# Fitting a nanobody to a Bacillota terminase

This site on a Bacillota terminase poses a problem of mixed chemistry. Its helices and a short adjoining loop set greasy and aromatic side chains among acids and lysines, so a binder has to cover hydrophobic surface without stranding charges away from water. All structures and outcomes here are computed predictions, with no assay behind them.

Target sequence: MPEMTRQQIEQGIKSFESREATKSKIAKAGLPVPPKPEDAVNGVDLFTEWEQMKRRYGGVANVPFSELGDFLDRWTTMISYARYCEALADIDQATAREIRDTIKKQLYTIQDGSRELRDAAVHTEPVYVEWEQTYTQNLATFITFRALREGYEHRANAISREITRRGNDNLDTRRQINRGNNA

Starting nanobody: QVQLVESGGGLVQAGGSLRLSCAASGLTLSRKLVGWFRQAPGKEREFVAAIDSFGGTNYADSVKGRFTISRDNSKNTQYLQMNSLKPEDTAVYYCAASLFFFALDEGDFQYWGQGTQVTVSS

In silico complex, binder last:
Amino acid sequence: MPEMTRQQIEQGIKSFESREATKSKIAKAGLPVPPKPEDAVNGVDLFTEWEQMKRRYGGVANVPFSELGDFLDRWTTMISYARYCEALADIDQATAREIRDTIKKQLYTIQDGSRELRDAAVHTEPVYVEWEQTYTQNLATFITFRALREGYEHRANAISREITRRGNDNLDTRRQINRGNNA
Amino acid sequence: QVQLVESGGGLVQAGGSLRLSCAASGLTLSRKLVGWFRQAPGKEREFVAAIDSFGGTNYADSVKGRFTISRDNSKNTQYLQMNSLKPEDTAVYYCAASLFFFALDEGDFQYWGQGTQVTVSS
Repeated sequence: MPEMTRQQIEQGIKSFESREATKSKIAKAGLPVPPKPEDAVNGVDLFTEWEQMKRRYGGVANVPFSELGDFLDRWTTMISYARYCEALADIDQATAREIRDTIKKQLYTIQDGSRELRDAAVHTEPVYVEWEQTYTQNLATFITFRALREGYEHRANAISREITRRGNDNLDTRRQINRGNNA
Repeated sequence: QVQLVESGGGLVQAGGSLRLSCAASGLTLSRKLVGWFRQAPGKEREFVAAIDSFGGTNYADSVKGRFTISRDNSKNTQYLQMNSLKPEDTAVYYCAASLFFFALDEGDFQYWGQGTQVTVSS
């Protein structure tokens, strides 16, 4: 019975794999997904290129509007892809967690002994160890993409704030002229 | 450092067979979606075959029934057995691995080998 039960557990995993069709259904709905951005332009990655741009002009306050707009668009493109990858990793870690938990419950039913002995035996089962490791790796992947997405958002927000600051400076200049330069 | 290294490419007559290998270091393939892509000169890279963490396989229609993907977990290596080769199969073949359970295009694969040339003469 334990050998047949392990085979049934493995077949249940394959049946659960077919439930991953949700990602395929979303793609079949015809909605575009963000493509992977280019890692480098002219052999230089976006982070290095942005730092070089800032150094060329002596700081972000001196970077021309056209360059700020270009980098804002490029960071926004990175954000879109990172959000897509974050969502996929979130689904994958949740899926792996559910499979691991299901496997644990099923394996527990075929063990003998005290609760402590049965729990220890389940934790040494190869299929359990594999799915625990898969869950842990997918969770780390999710956390990493979330952190990358947040970091990209901080950079895009910094550029947006600089654009707004320049707009406010122009409005302040117009107000001074209109008020007869009382400031 | 993650590294994927392809081997087994070469020149073969039409109707012949080749077996490609992809050895991984810094990454355990047994729990990954791994696969093969190919790029013929002047063409975009196209999907060939994949094997997922569940053991499920997917093949491009152009290679279905002729190519077989497999994995040897003890050697941390995946294989592409290519039978009944045609001149149209001439390309650079790339080994790839994904962080995700499900991926259909190259944007969903994060790790890539350098490629191995397969040439099928008529």

Numbering runs sequentially along each chain, without an antibody scheme. Every swap is in the nanobody, and each round is made from the current lead and compared with it.

## 1. Gly107Ser

Gly107Ser is predicted to make the nanobody bind about the same, so the starting design stays the lead. In CDR3, Gly107 hydrogen-bonds through its backbone to the target's Tyr81. Serine keeps that bond and also rests against the target's Pro35, with no evident payoff.

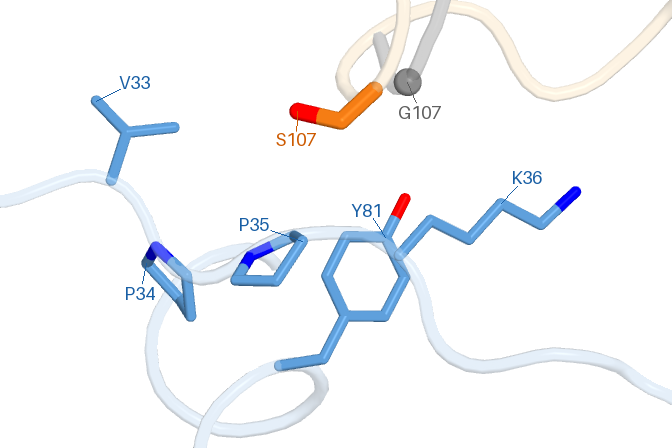
Gly107Ser near target Pro35 and Tyr81, with the old side chain gray, the new one orange and target residues blue. In every panel, a dashed line is a polar contact in that particular model; a bond that most other predictions lack is treated as absent in the text.

## 2. Phe100Ile

Phe100Ile is predicted to be affinity-reducing and is dropped. This CDR3 ring lies against the target's Cys85, Leu88, Ala89 and Phe145, whereas the variant cannot be placed reliably. Isoleucine is also greasy, but probably too short and branched to cover that patch.

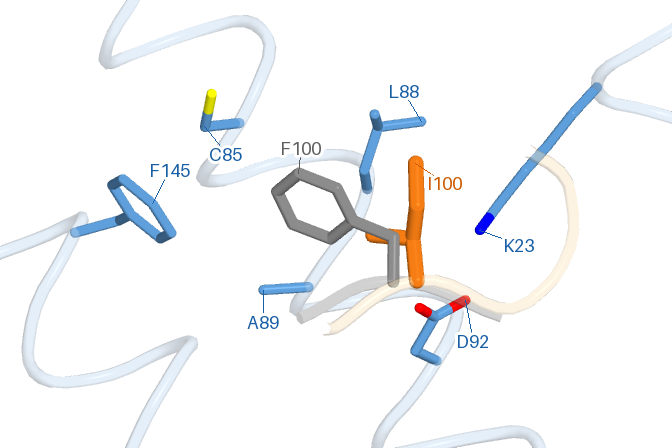
Phe100Ile laid onto the earlier pose, near target Cys85, Leu88, Ala89 and Phe145.

## 3. Ser53Val

The Ser53Val variant's modelled hold is firmer, and it becomes the current lead. In CDR2, serine has no consistent target contact, while valine just grazes the target's Trp131. Meanwhile, the nanobody's Lys32 loses its hydrogen bond to target Gln137, its Phe54 leaves Trp131, and its Leu99 leaves Thr141. These contacts do not readily explain the gain.

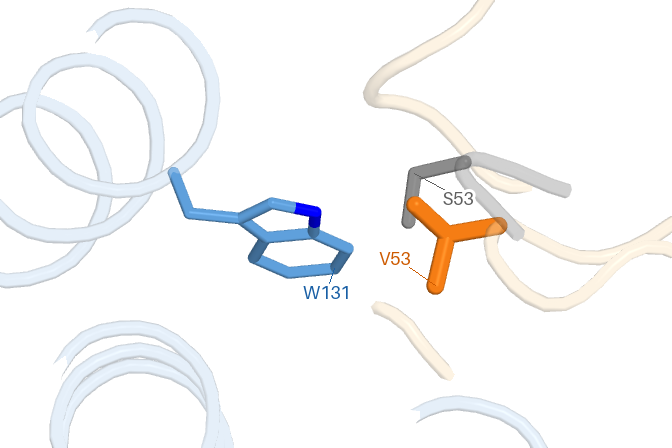
Ser53Val beside target Trp131.

## 4. Ser30Ile

Ser30Ile makes predicted binding much worse and is set aside. This CDR1 serine has no lasting contact with the target, and the isoleucine variant gives no trustworthy pose, so the contacts leave the drop unexplained.

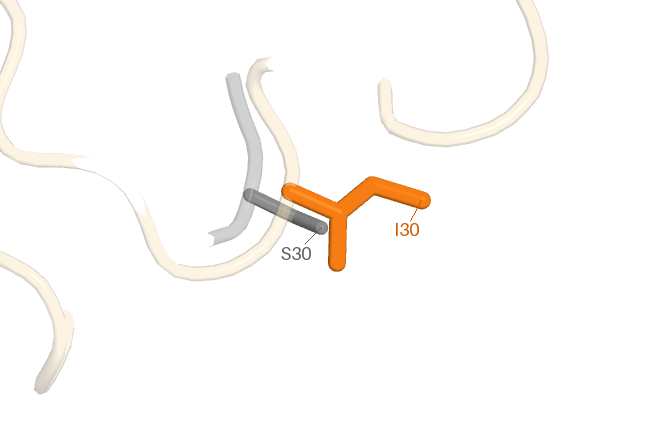
Ser30Ile laid onto the earlier pose, with no target residue close enough to draw.

## 5. Arg31Tyr

Arg31Tyr comes out as strongly affinity-reducing in the prediction, leaving the lead unchanged. In CDR1, arginine sits against the target's Glu130 and Thr134 and forms a salt bridge with the glutamate. The variant's placement is uncertain, but neutral tyrosine cannot replace that charge pairing, a likely cause of the loss.

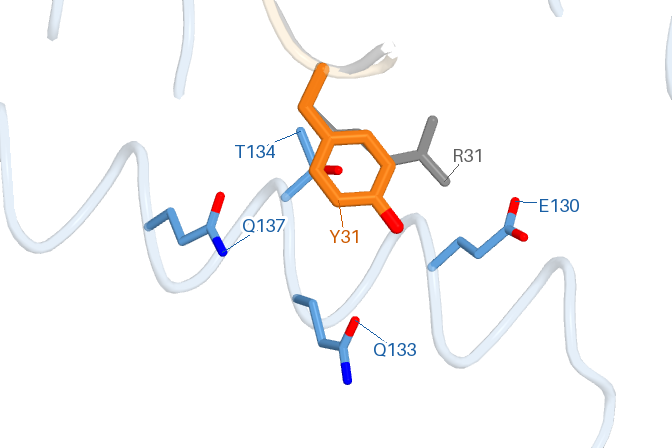
Arg31Tyr laid onto the earlier pose, near target Glu130 and Thr134.

## 6. Phe101Tyr

With Phe101Tyr, the computed hold is far looser, and phenylalanine stays. This CDR3 residue nestles against the target's Asp92, Thr95, Thr134 and Asn138, with a backbone hydrogen bond to Asp92. The variant has no dependable pose. Tyrosine adds only a hydroxyl, which suggests that the pocket lacks either room or a suitable partner for it.

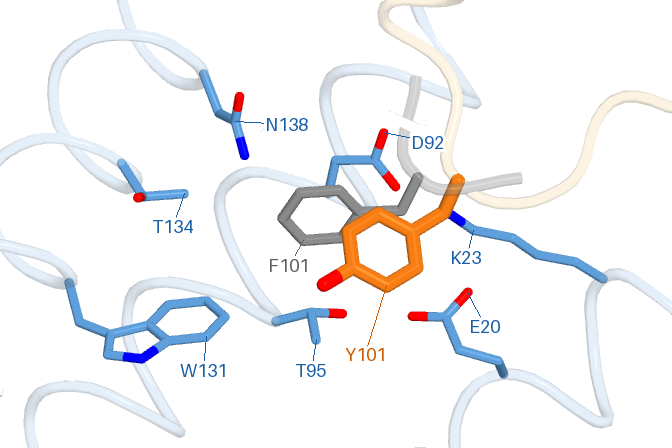
Phe101Tyr laid onto the earlier pose, near target Asp92, Thr95, Thr134 and Asn138.

## 7. Asp108Arg

Asp108Arg is expected to make the nanobody bind much worse and is not kept. The CDR3 aspartate only brushes the target's Tyr84, and the arginine variant finds no convincing position. So light a contact explains little, though added bulk or reversed charge could disturb the loop.

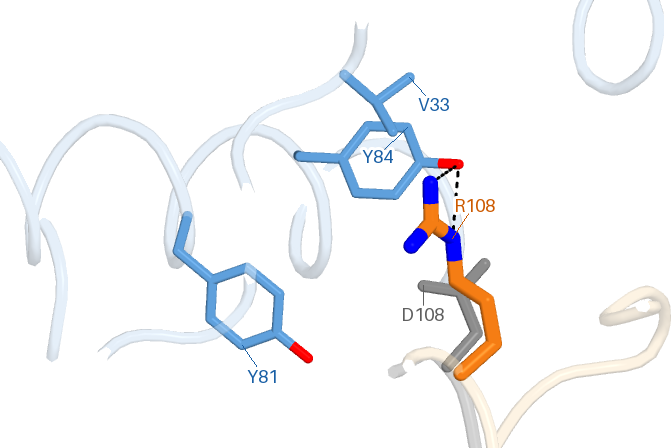
Asp108Arg near target Val33, Tyr81 and Tyr84.

## 8. Leu99Ile

Leu99Ile is modelled as sharply affinity-reducing, so leucine remains. In CDR3 it leans on the target's Phe145, while the variant cannot be positioned with confidence. The two side chains are isomers, so shape is the likely issue: isoleucine branches next to the backbone.

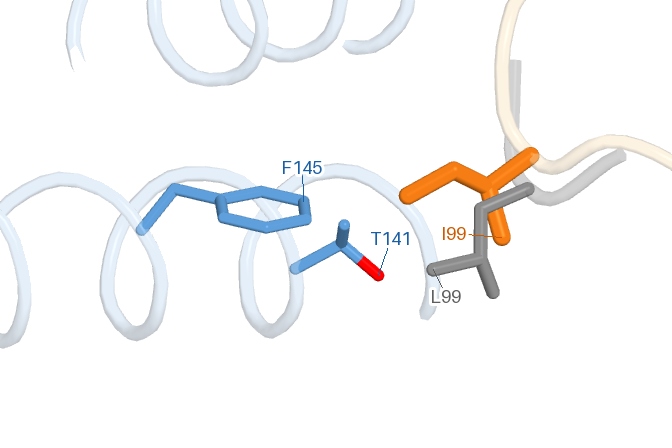
Leu99Ile laid onto the earlier pose, near target Thr141 and Phe145.

## 9. Leu104Tyr

The predicted hold with Leu104Tyr is much looser, and the lead stands. This CDR3 leucine touches the target's Ala27 and Val33, both small and nonpolar. No reliable pose emerges with tyrosine, whose long, polar-tipped ring may suit that surface poorly.

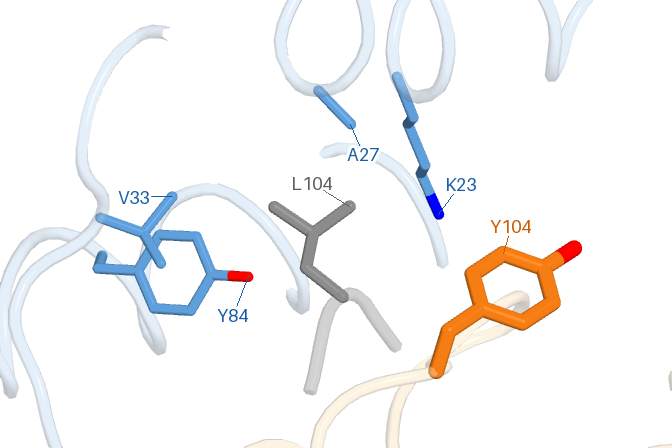
Leu104Tyr laid onto the earlier pose, near target Ala27 and Val33.

## 10. Phe100Arg and Phe102Ala

Together, Phe100Arg and Phe102Ala make predicted binding far worse, and both are discarded. In the lead, Phe100 covers the target's hydrophobic patch around Leu88 and Phe102 lies against the target's Lys23. The variant's pose is unresolved. Putting charge on a greasy patch and removing a ring could each hurt, but this round cannot separate them.

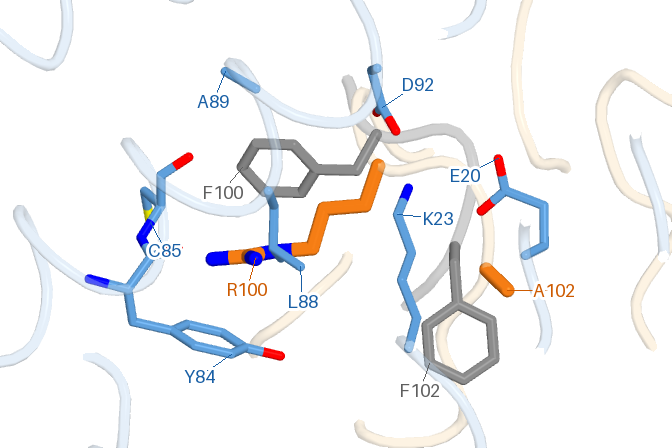
Phe100Arg and Phe102Ala laid onto the earlier pose, near target Lys23, Cys85, Leu88 and Ala89.

## 11. Asp108Ala

Asp108Ala is predicted to be affinity-enhancing and joins Val53 in the current lead. Aspartate's light touch on target Tyr84 gives way to alanine's on target Leu88. The nanobody's Phe54 regains Trp131, while its Ala103 and Asp105 pick up the target's Leu88 and Val33, respectively. Taken with the arginine result, this suggests that a small, uncharged side chain lets CDR3 settle against nonpolar surface.

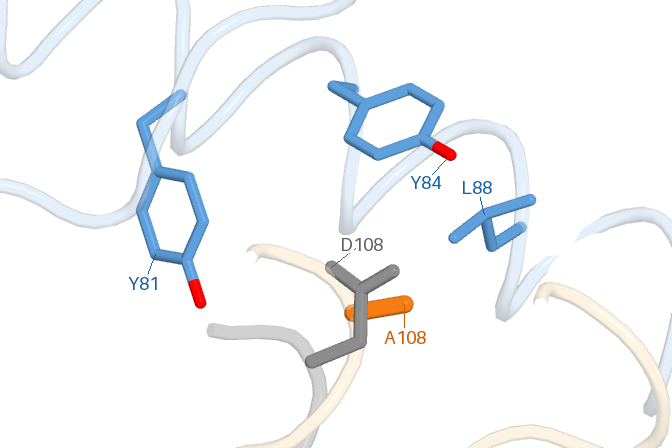
Asp108Ala near target Tyr81, Tyr84 and Leu88.

## 12. Phe100Val

Phe100Val gives a far looser computed hold and is rejected. The ring that spans target Cys85, Leu88, Ala89 and Phe145 is gone, and the pose becomes uncertain. As with isoleucine, hydrophobicity alone seems insufficient without phenylalanine's reach and flat face.

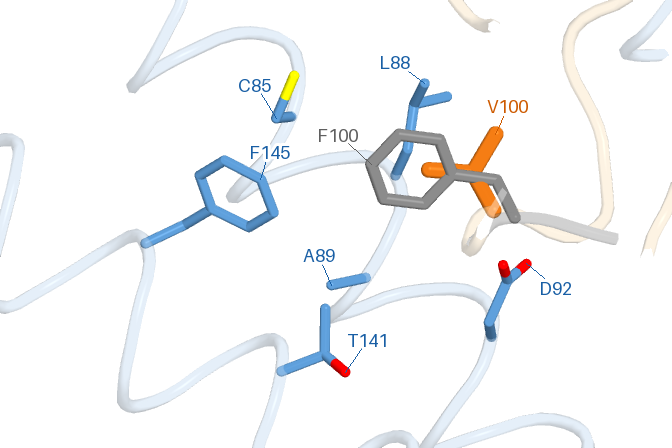
Phe100Val laid onto the earlier pose, near target Cys85, Leu88, Ala89 and Phe145.

## 13. Phe54Tyr and Leu104Ser

Phe54Tyr with Leu104Ser is predicted to make the nanobody bind much worse, so neither carries forward. In CDR2, Phe54 sits among the target's Ile13, Glu17, Ile99 and Trp131, while Leu104 has no persistent contact in this lead. The variant lacks a reliable pose. A hydroxyl may be unwelcome in that largely greasy pocket, or leucine may support CDR3, but neither swap is tested alone.

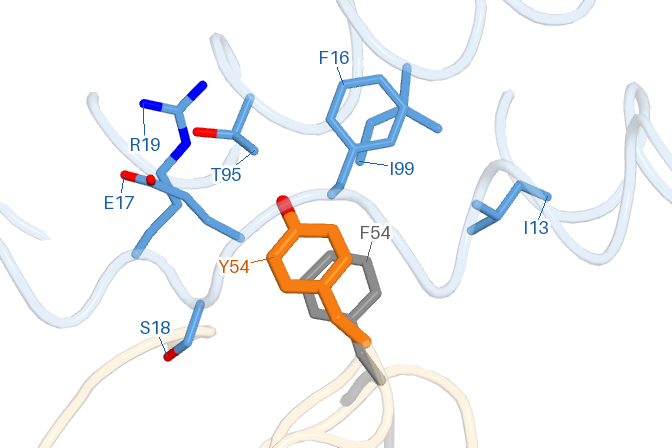
Phe54Tyr near target Ile13, Phe16, Glu17 and Ile99.

## 14. Leu33Ala

Leu33Ala is computed to be affinity-enhancing and enters the lead. Neither side chain at this CDR1 position steadily touches the target, so the effect is probably indirect, perhaps through loop packing. The nanobody's Phe54 gains target Glu20 as its Phe102 loses it, its Phe101 reaches Trp131, and its Ala103 leaves Leu88.

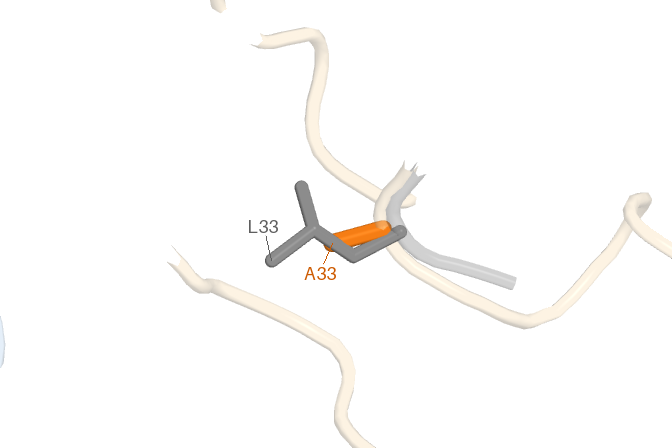
Leu33Ala, with no target residue close enough to draw.

## 15. Ser30Ile and Gly107Ser

With Ser30Ile and Gly107Ser together, the predicted hold is firmer, and both are kept. Residue 30 skims the target's Glu130 before and after. Ser107 retains the backbone bond to target Tyr81, meets Pro35, and now hydrogen-bonds to the backbone of target Pro34 and Lys36. The nanobody's Leu104 regains target Ala27, while its Arg31 loses packing against Glu130 but keeps the salt bridge.

The new hydrogen bonds are a plausible source of the gain, but neither swap can be credited alone. On earlier leads, Gly107Ser was predicted to be neutral and Ser30Ile very harmful, so their effects apparently depend on each other or on the intervening swaps.

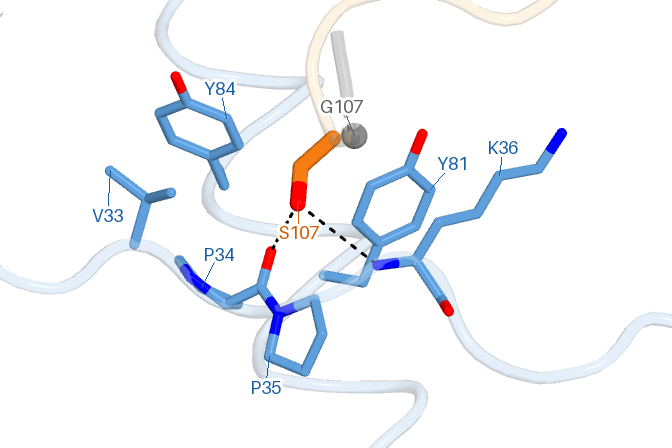
Gly107Ser near target Pro34, Pro35, Lys36 and Tyr81.

## What this target wants from a binder

The best design carries Ser30Ile, Leu33Ala, Ser53Val, Gly107Ser and Asp108Ala. It is predicted to bind far better than the start, with a confidently modelled interface.

Final nanobody: QVQLVESGGGLVQAGGSLRLSCAASGLTLIRKAVGWFRQAPGKEREFVAAIDVFGGTNYADSVKGRFTISRDNSKNTQYLQMNSLKPEDTAVYYCAASLFFFALDESAFQYWGQGTQVTVSS

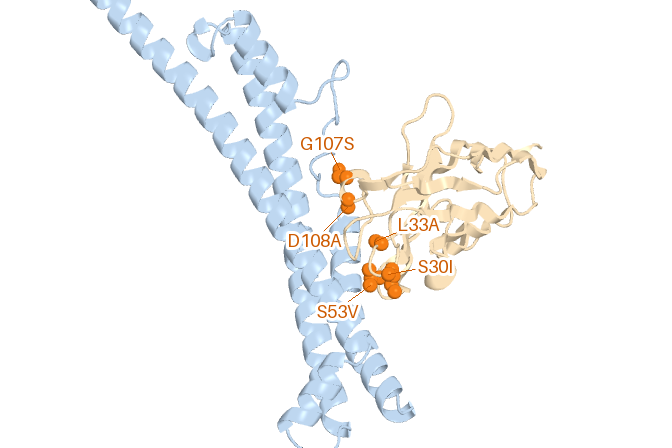
The final complex, with the target pale blue, the nanobody pale orange and side chains that differ from the start as orange spheres.

The predictions favor a core of nanobody phenylalanines: Phe100 on the target's patch around Leu88 and Phe145, and Phe101 between its Asp92 and Asn138. The nanobody's Phe54 and Phe102 also carry the interface, near target Trp131 and Lys23 respectively, though each was changed only alongside another swap. Around that core, the models favor leucine at nanobody positions 99 and 104, and Arg31 paired with target Glu130.

At the edges, they favor a small, neutral residue at nanobody position 108 and, in the final context, a serine at 107 that can reach the target loop's backbone. Val53 and Ala33 also help predicted binding, despite little or no direct contact. The predictions argue against branched aliphatics at 100, isoleucine at 99, tyrosine at 31, 101 or 104, and arginine at 108.